# Shaping an antibody Fv against ribosomal protein uS10

The target is bacterial small ribosomal subunit protein uS10: MTSRNIRICICLKAFDSRILDSSMREIVLTTKKSGSQIVGPIPFPRSIRRFTVNRSPHVDKKSRDQLEMRIYKRLLYIIKPTPQTVDALMKLDIAAGVNVVIKL

The starting Fv, numbered sequentially along each chain: VH: EVQLVESGGGLVQPGGSLRLSCAASGYTLSYHTTHWVRQAPGKGLEWIGGIHAYVDEKIFSPKFKGRFTISADTSKNTAYLQMNSLRAEDTAVYYCARVDLFDYFDYWGQGTLVTVSS VL: DIQMTQSPSSLSASVGDRVTITCRASSSDPNLSIHWYQQKPGKAPKLLIYSTSYLQSGVPSRFSGSRSGTDFTLTISSLQPEDFATYYCQQSEDGYTFGQGTKVEIK

Predicted complex (target, then binder):
């Protein structure tokens, strides 16, 4: 069963889940409008980075804060993409703050 | 029309095992994650776990990892919940549900009752 | 692991009342969002609000969702007879966790 299933892998990353989800929504709508199918959601853990900082002006032992900087990640596959899908994705204007990597 | 239908519930003794089925229609099950959520009588909703058959990935609530397993048969467009070492507290209605790309449960089955009675 | 603590556990109200249900998250992540479901006896849950404040297609506009800090709120502006049900919040930031539910009953 050597499948020749051509798929596009789209990895989205952002610090703001709302702009990530907005960008993902645009990709989903564009892909569906052009007749291709999307595979998802992919059950990967979201990436989270945590930093510890002291609150400088009023430091006490219990006031040390852990700042949590979250990198949100979404992985999508587009199954049997049409030429229209590829063209539409190439023209898509992704919001600032969203990193998009497209792999064939 | 997207539809999910659970089956396989019934009465089982403590320590027993049971396999529930979730038959999907109106869409390709393997392109979505399918999840199991249970509800004990008079109680709230409790997520068990899910599977994405296309990428062969599973995720479980830490509470259920080890006793419950999830599988799918893509040729039958069906997901399964295997429950082992059942206890009285596992008595519940078991729902299967599809998760939308944005992490909410957009379609649910009608539920199947599992009763674990000593 | 994110806990959702729902309050109240039940309430009694009359048709036309404004009803407010709260879920408090154990996480202060400003990007956390949640979803709201309605469940009637013997039925599966039905999505009302997704991503904190977005209304699902076909859901009446009397339903709304909002956030203040770690508190997420579902509001029914004018309760109707068909709104007597149990309501659940759900987070999806770390697995899927539901609140314990809020039963809205006829006064």
């Amino acid at each position: 069963m050597t499948s020749r299933n051509i798929r596009i892998c789209i990895c989205l990353k952002a610090f703001d889940s709302r702009i990530l989800d907005s960008s993902m929504r645009e990709i989903v709508l564009t892909t569906k409008k052009s007749g291709s199918q999307i595979v998802g959601p992919i059950p990967f853990p979201r990436s989270i980075r945590r930093f510890t900082v002291n609150r400088s002006p009023h430091v006490d032992k219990k006031s040390r804060d852990q700042l949590e900087m979250r990198i949100y990640k979404r992985l999508l596959y587009i199954i049997k993409p049409t030429p229209q899908t590829v063209d539409a994705l190439m023209k898509l204007d992704i919001a600032a703050g969203v990193n998009v990597v497209i792999k064939l | 029309e997207v539809q999910l239908v659970e089956s396989g519930g019934g009465l089982v003794q403590p320590g027993g095992s049971l396999r529930l089925s979730c038959a999907a229609s109106g869409y390709t099950l393997s392109y979505h994650t399918t999840h199991w959520v249970r509800q004990a009588p008079g109680k709230g909703l409790e997520w068990i776990g899910g599977i994405h058959a296309y990428v062969d990935e599973k995720i479980f609530s830490p509470k259920f990892k080890g006793r419950f397993t999830i599988s799918a048969d893509t040729s039958k467009n069906t997901a399964y919940l295997q429950m082992n070492s059942l206890r009285a507290e596992d008595t519940a209605v078991y729902y299967c549900a599809r998760v939308d790309l944005f992490d909410y449960f957009d379609y649910w089955g009608q539920g199947t009752l599992v009763t674990v009675s000593s | 692991d994110i806990q959702m603590t729902q309050s109240p556990s039940s309430l009694s109200a009359s048709v036309g009342d404004r009803v407010t249900i709260t879920c408090r998250a154990s996480s202060s992540d400003p990007n956390l969002s949640i979803h709201w479901y309605q469940q009637k006896p013997g039925k599966a849950p039905k999505l009302l609000i997704y991503s904190t404040s977005y209304l699902q297609s076909g859901v009446p506009s009397r339903f709304s969702g909002s956030r203040s800090g770690t508190d997420f709120t579902l509001t029914i502006s004018s309760l109707q007879p068909e709104d007597f049900a149990t309501y659940y919040c759900q987070q999806s930031e770390d697995g899927y966790t539901f609140g314990q539910g809020t039963k809205v009953e006829i006064k």

All structures and binding effects described here are computed predictions rather than measurements.

## VH loops over the target's strands

Are VH Y54R, D100S and D103G together likely to harm binding?

Result: Yes, a large loss is predicted, and the mutant has no reliable pose. In the parent (the best design so far), Y54 in CDR-H2 rests on target V39 and I79. In CDR-H3, D100 grazes target P41 and D103 forms a salt bridge with target R46. Putting a cation on a hydrophobic patch and removing acids near a basic target could both hurt, but the effects cannot be separated.

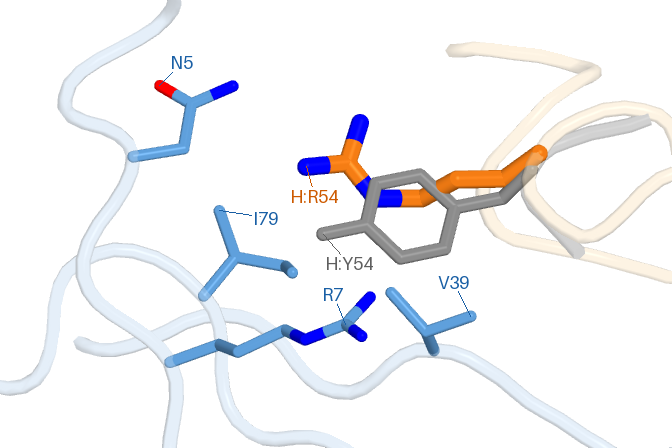
VH Y54R is laid onto the parent's pose near target R7, V39 and I79, with the old side chain gray, the new one orange and the target blue. In every panel, a dashed line is a polar contact in that particular model; some don't hold up in repeat predictions, and the text doesn't count them.

Is VH H52L an improvement over the parent?

Result: Yes, a predicted improvement. Leucine keeps this CDR-H2 position's contacts with target G40, I42 and P43 and adds V39, while VL S51 gains a hydrogen bond to target R25. This nonpolar patch probably suits leucine better than a polar imidazole. H52L is carried forward.

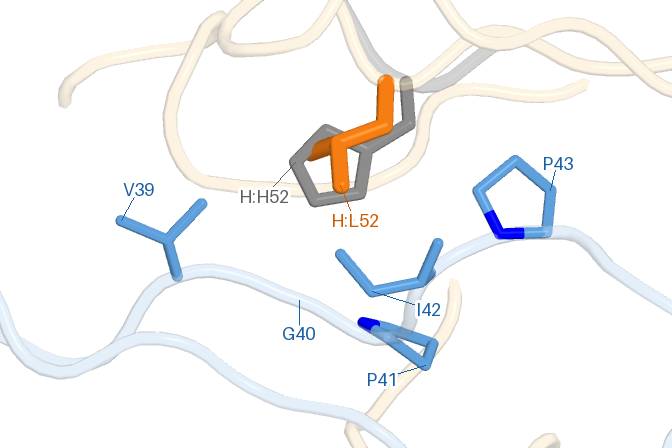
VH H52L is shown with target V39 through P43.

Does combining VH T33A, VH D103G and VL D29V improve, impair or maintain binding?

Result: It likely impairs binding severely. VH T33 in CDR-H1 packs against target P41 and hydrogen-bonds to its backbone, whereas alanine only brushes it. VL D29 in CDR-L1 gives up a salt bridge to target R70 and a hydrogen bond to Y72. VH position 103 has little contact before or after. The pose shifts, pulling VH Y54 off target R7 and V39, and no single swap can be blamed.

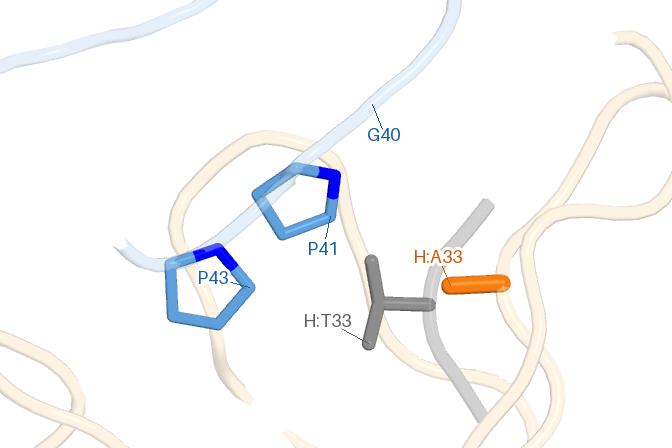
VH T33A is shown with target G40, P41 and P43.

Gain, loss or no change from VH Y31I, L52F and D100R?

Result: A large predicted loss, with no dependable pose. The parent's Y31, in CDR-H1, lies across target Q37, V39 and I79, and its backbone bonds to that of G40. Isoleucine lacks that broad ring, phenylalanine may crowd position 52, and D100R reverses a charge. Any of these could contribute.

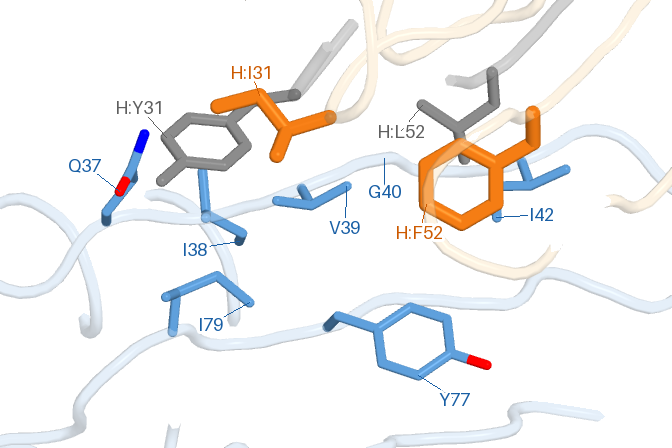
VH L52F and Y31I are shown with target Q37, V39, G40, I42 and I79.

## The rim of CDR-H2 and the VL loops

Are VH V55N, VL L32Y and VL S53D likely to be harmful?

Result: No, they are likely beneficial. VL D53 in CDR-L2 makes a new salt bridge with target R18, although VL S51 loses its bond to R25. VH position 55 loosens its contact with target Y77, and VL position 32 in CDR-L1 has no lasting contact as either residue. The charge pair is a plausible cause, but it is not tested alone. All three swaps join the parent.

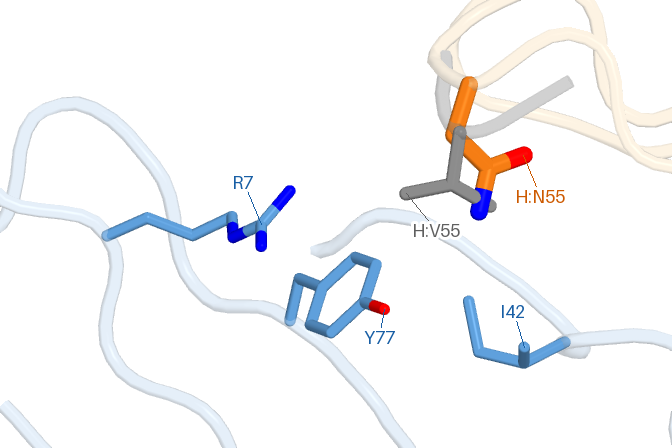
VH V55N is shown with target R7, I42 and Y77.

Does VH N55W improve on the parent?

Result: No, it is a predicted step backward. Asparagine only skims target Y77, while tryptophan packs against R7, I42 and Y77. However, neighbouring VH Y54 loses its contacts with R7 and Y77, suggesting that the indole competes with a residue already well placed.

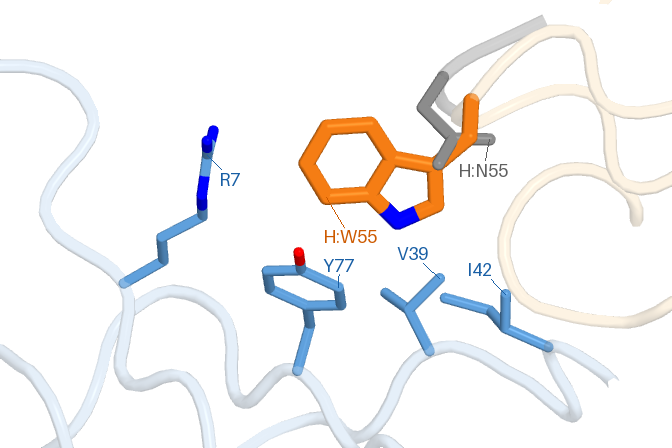
VH N55W is shown with target R7, V39, I42 and Y77.

Does VL I34V improve, impair or maintain binding?

Result: It likely maintains binding. Neither side chain at this CDR-L1 position holds a contact with the target, so trimming a methyl group probably matters little. VH T33 picks up target P43 without evident benefit, and the parent keeps isoleucine.

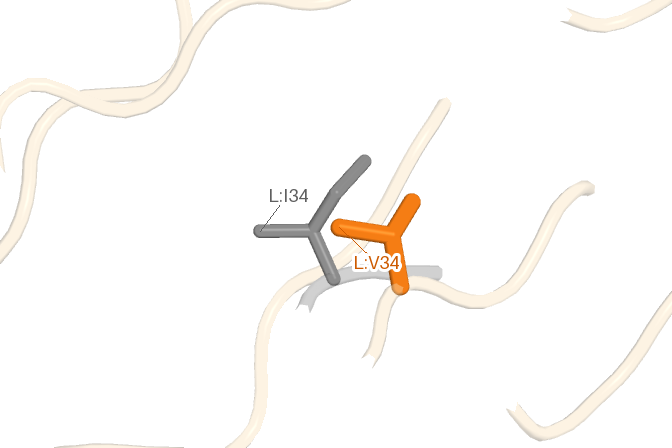
VL I34V is shown with no target residue close enough to draw.

## Aromatic contacts and charged loop positions

Gain, loss or no change from VH Y31F, Y54V and D103N?

Result: A steep predicted loss, leaving no trustworthy pose. The parent's Y54 now spans target R7, V39, Y77 and I79, an area valine could hardly cover. Y31F removes a hydroxyl from the ring lying on target Q37, V39 and I79, and D103N removes a charge near P41. The smaller residue at 54 is a suspect, though the blame remains shared.

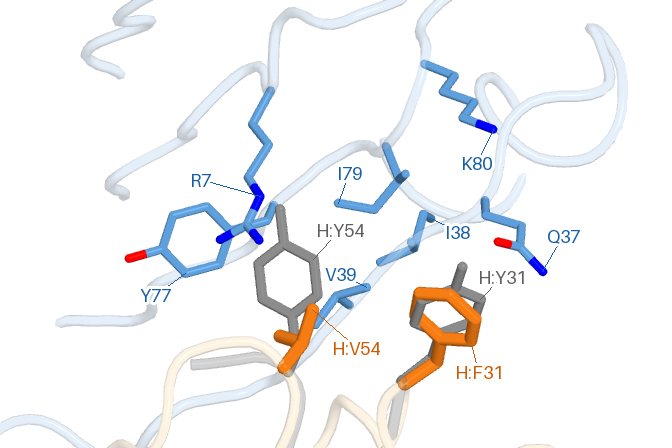
VH Y31F and Y54V are shown with target R7, Q37, V39, Y77 and I79.

Is VL Y54F likely to harm binding?

Result: No, it is likely neutral. This CDR-L2 tyrosine only brushes target R18, and phenylalanine makes no persistent contact, so the hydroxyl appears dispensable. A new backbone bond from VL S92 to target R46 brings no clear gain, and the parent stands.

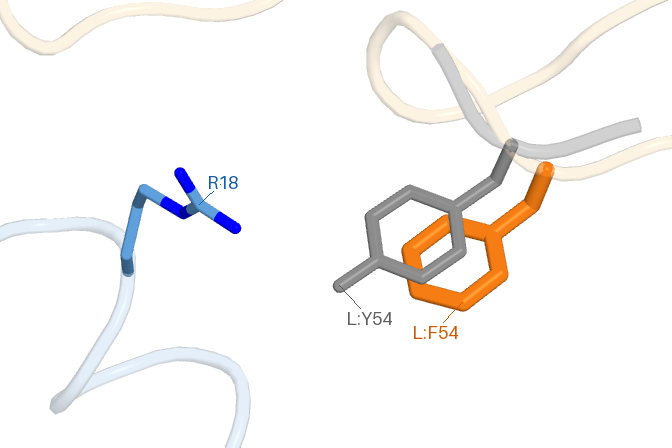
VL Y54F is shown with target R18.

Is VH D100M an improvement over the parent?

Result: No, it is predicted to be far worse, and the model cannot place the mutant with confidence. D100 hardly touches target P41, so direct contacts do not explain this. Aspartate may support the shape of CDR-H3 or complement the target's positive charge. The earlier mutants with serine or arginine here fit either idea.

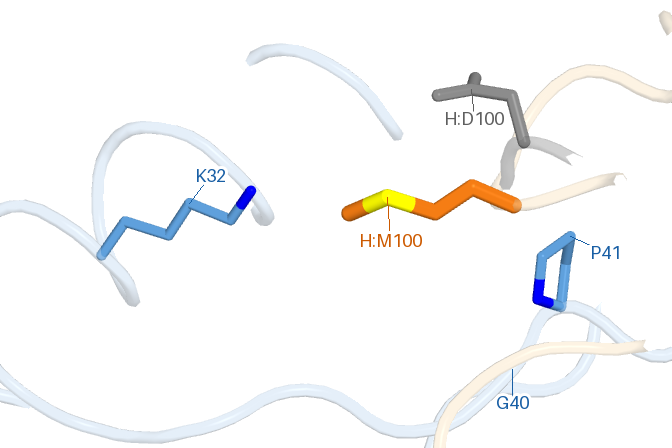
VH D100M is shown with target K32, G40 and P41.

Do VH L52M, VL S51Y and VL D53S improve, impair or maintain binding?

Result: They likely impair it greatly, and no reliable pose emerges. Flexible methionine replaces the leucine on target V39, I42 and P43. In CDR-L2, a bulky ring replaces a serine close to target R25, and the acid paired with R18 disappears. Serine at 53 is tolerated in earlier parents, which points toward the other swaps or the combination.

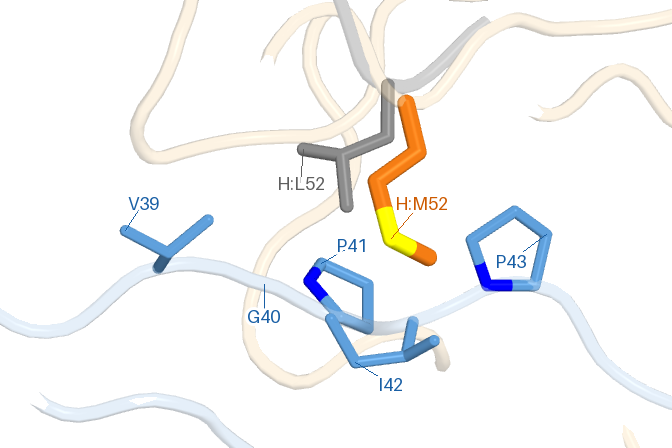
VH L52M is laid onto the parent's pose beside target V39 through P43.

Gain, loss or no change from VH Y31D, VH D103K and VL D94H?

Result: A large predicted loss, without a credible pose. Y31D trades the ring on target Q37, V39 and I79 for a small charged group. D103K puts a cation near P41 of an already basic target. VL D94 in CDR-L3 has no stable contact to lose. The VH swaps look more disruptive, but neither is isolated.

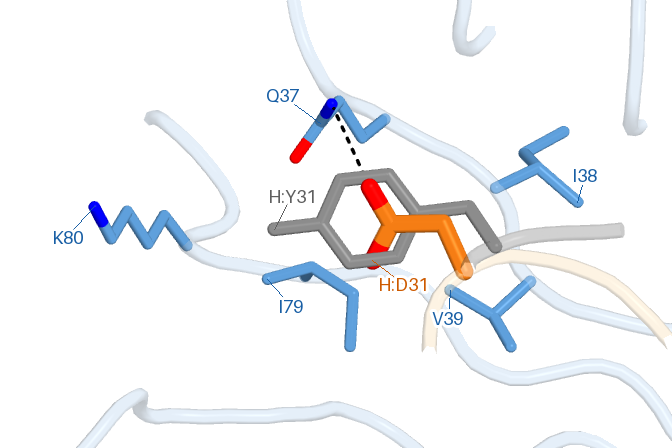
VH Y31D is shown with target Q37, I38, V39, I79 and K80.

Are VH Y54R, VH I59H and VL D29G likely to be harmful?

Result: Yes, likely very harmful, with no settled pose. Arginine at VH 54 would face target R7 and could repel it. I59H makes a CDR-H2 contact with target P43 more polar, and D29G removes the side chain engaging target R70 and Y72. Both mutants containing Y54R fare badly, though each carries other swaps.

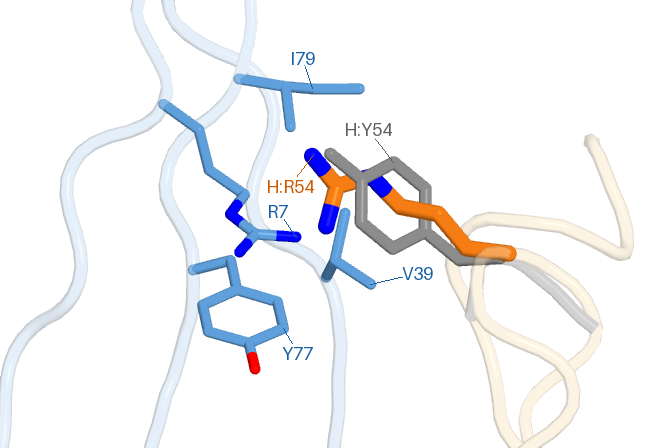
VH Y54R is laid onto the parent's pose near target R7, V39, Y77 and I79.

## The target's P41 loop and the VL flank

Does VH T33I improve on the parent?

Result: No, binding is predicted to weaken. Threonine packs against target P41, while isoleucine also reaches P43, and VH V99 gains contact with P41. The added contacts do not explain the loss. A larger branched side chain may fit awkwardly here.

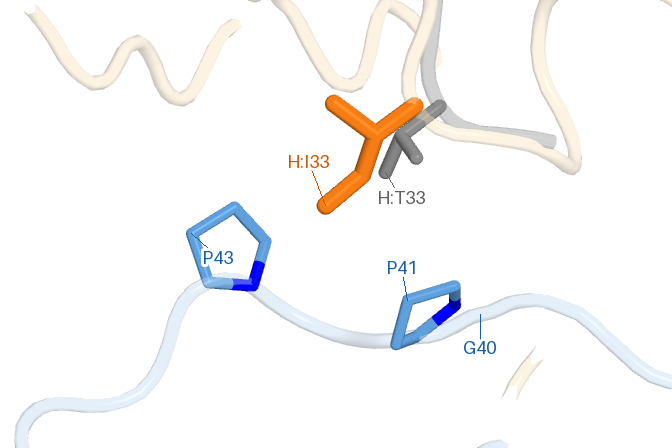
VH T33I is shown with target G40, P41 and P43.

Does VL D94S improve, impair or maintain binding?

Result: It likely maintains binding. Neither residue engages the target steadily, so this acid, unlike VH D100, appears expendable. The parent is unchanged.

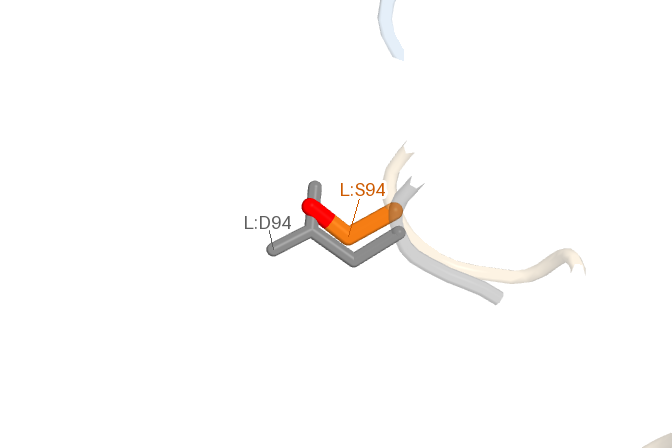
VL D94S is shown with no target residue close enough to draw.

Gain, loss or no change from VH T33M?

Result: No real change is predicted. Like isoleucine, methionine extends the contact from target P41 to P43, and VH V99 again meets P41. Its unbranched, flexible chain may accommodate the loop more easily, but it offers no advantage over threonine, which stays.

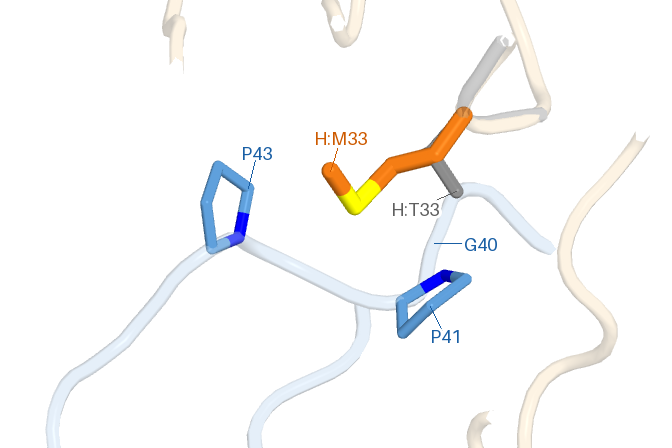
VH T33M is shown with target G40, P41 and P43.

Is VL D29I likely to harm binding?

Result: No, it is likely beneficial. The salt bridge to target R70 and the hydrogen bond to Y72 disappear, and isoleucine only grazes R70. VL N31 also loses its bond to target S17. In CDR-H3, however, VH V99 takes over target P41 from L101, the L101 backbone bonds to target R74, and F102 reaches target V28. The gain may come from this resettling. Valine and glycine at VL 29 appear only alongside other swaps, so they do not show that the acid is needed. D29I enters the parent.

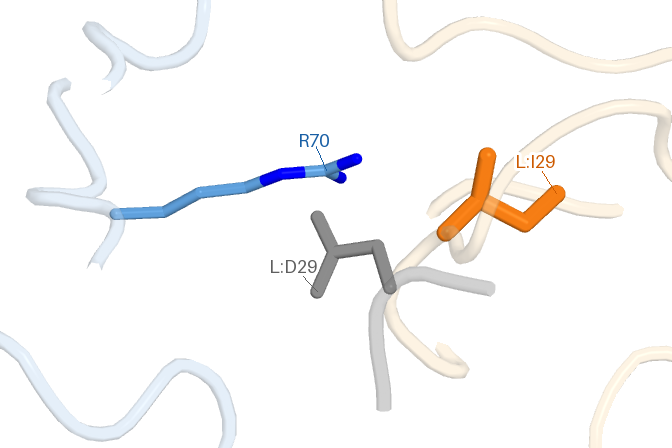
VL D29I is shown near target R70, with the old binder laid onto the new pose.

Is VH L52W an improvement over the parent?

Result: No, a major setback is predicted, with no convincing pose. Leucine nestles against target V39, I42 and P43, where an indole is probably too large. The earlier mutant containing phenylalanine is consistent with a size limit. Leucine stays.

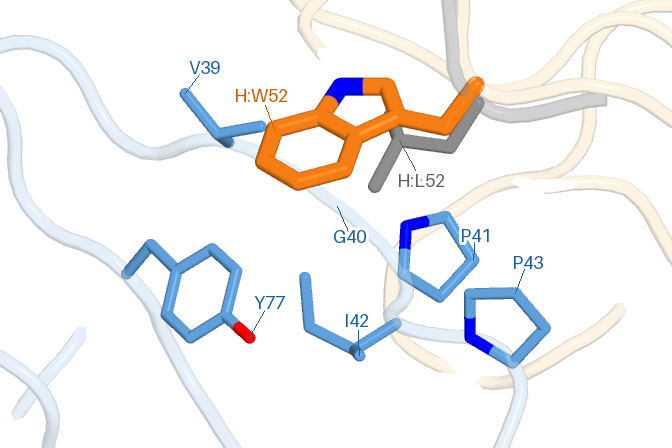
VH L52W is laid onto the parent's pose near target V39 through P43 and Y77.

## What the target asks of a binder

The best design carries VH H52L and V55N with VL D29I, L32Y and S53D. It has a confidently modelled interface and is predicted to bind far better than the starting Fv.

Its sequence is: VH: EVQLVESGGGLVQPGGSLRLSCAASGYTLSYHTTHWVRQAPGKGLEWIGGILAYNDEKIFSPKFKGRFTISADTSKNTAYLQMNSLRAEDTAVYYCARVDLFDYFDYWGQGTLVTVSS VL: DIQMTQSPSSLSASVGDRVTITCRASSSIPNYSIHWYQQKPGKAPKLLIYSTDYLQSGVPSRFSGSRSGTDFTLTISSLQPEDFATYYCQQSEDGYTFGQGTKVEIK

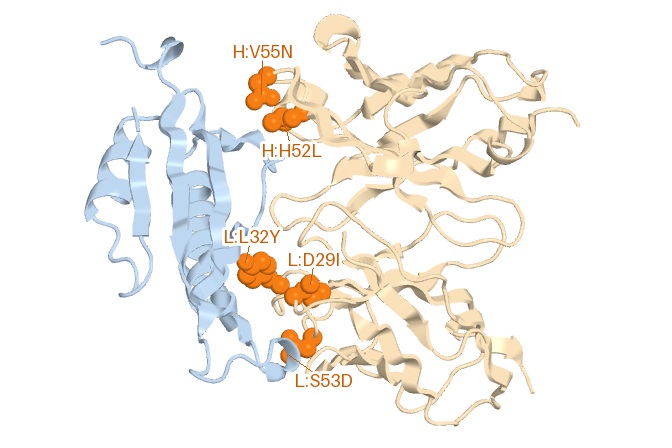
The final complex shows the target in pale blue, the binder in pale orange and the side chains that differ from the start as orange spheres.

The predictions favor broad, largely nonpolar coverage of the target's strands and P41 loop. VH Y31 lies on target Q37, V39 and I79 with a backbone bond to G40, and VH Y54 covers R7, V39, Y77 and I79. Both tyrosines look worth keeping, although they are only replaced in combinations. VH 52 favors a medium aliphatic side chain, leucine, against target V39, I42 and P43. VH 33 accepts threonine or methionine beside P41.

In CDR-H3, hydrophobic VH L101 and F102 meet the target helix around V28, and the predictions favor keeping aspartate at VH 100. VH D103 pairs with target R46 and R74 in the final model. On the VL side, isoleucine is preferred to aspartate at 29, Y32 now packs against target S17 and D21, and S51 again bonds to R25. The salt bridge from VL D53 to target R18 is not among the final contacts, so its role is uncertain.

The predictions argue against tryptophan at VH 52 or 55, isoleucine at VH 33 and methionine at VH 100. More tentatively, they disfavor new positive charges facing this basic surface. Extra contacts alone do not ensure better predicted binding, especially when they displace a well-placed neighbour.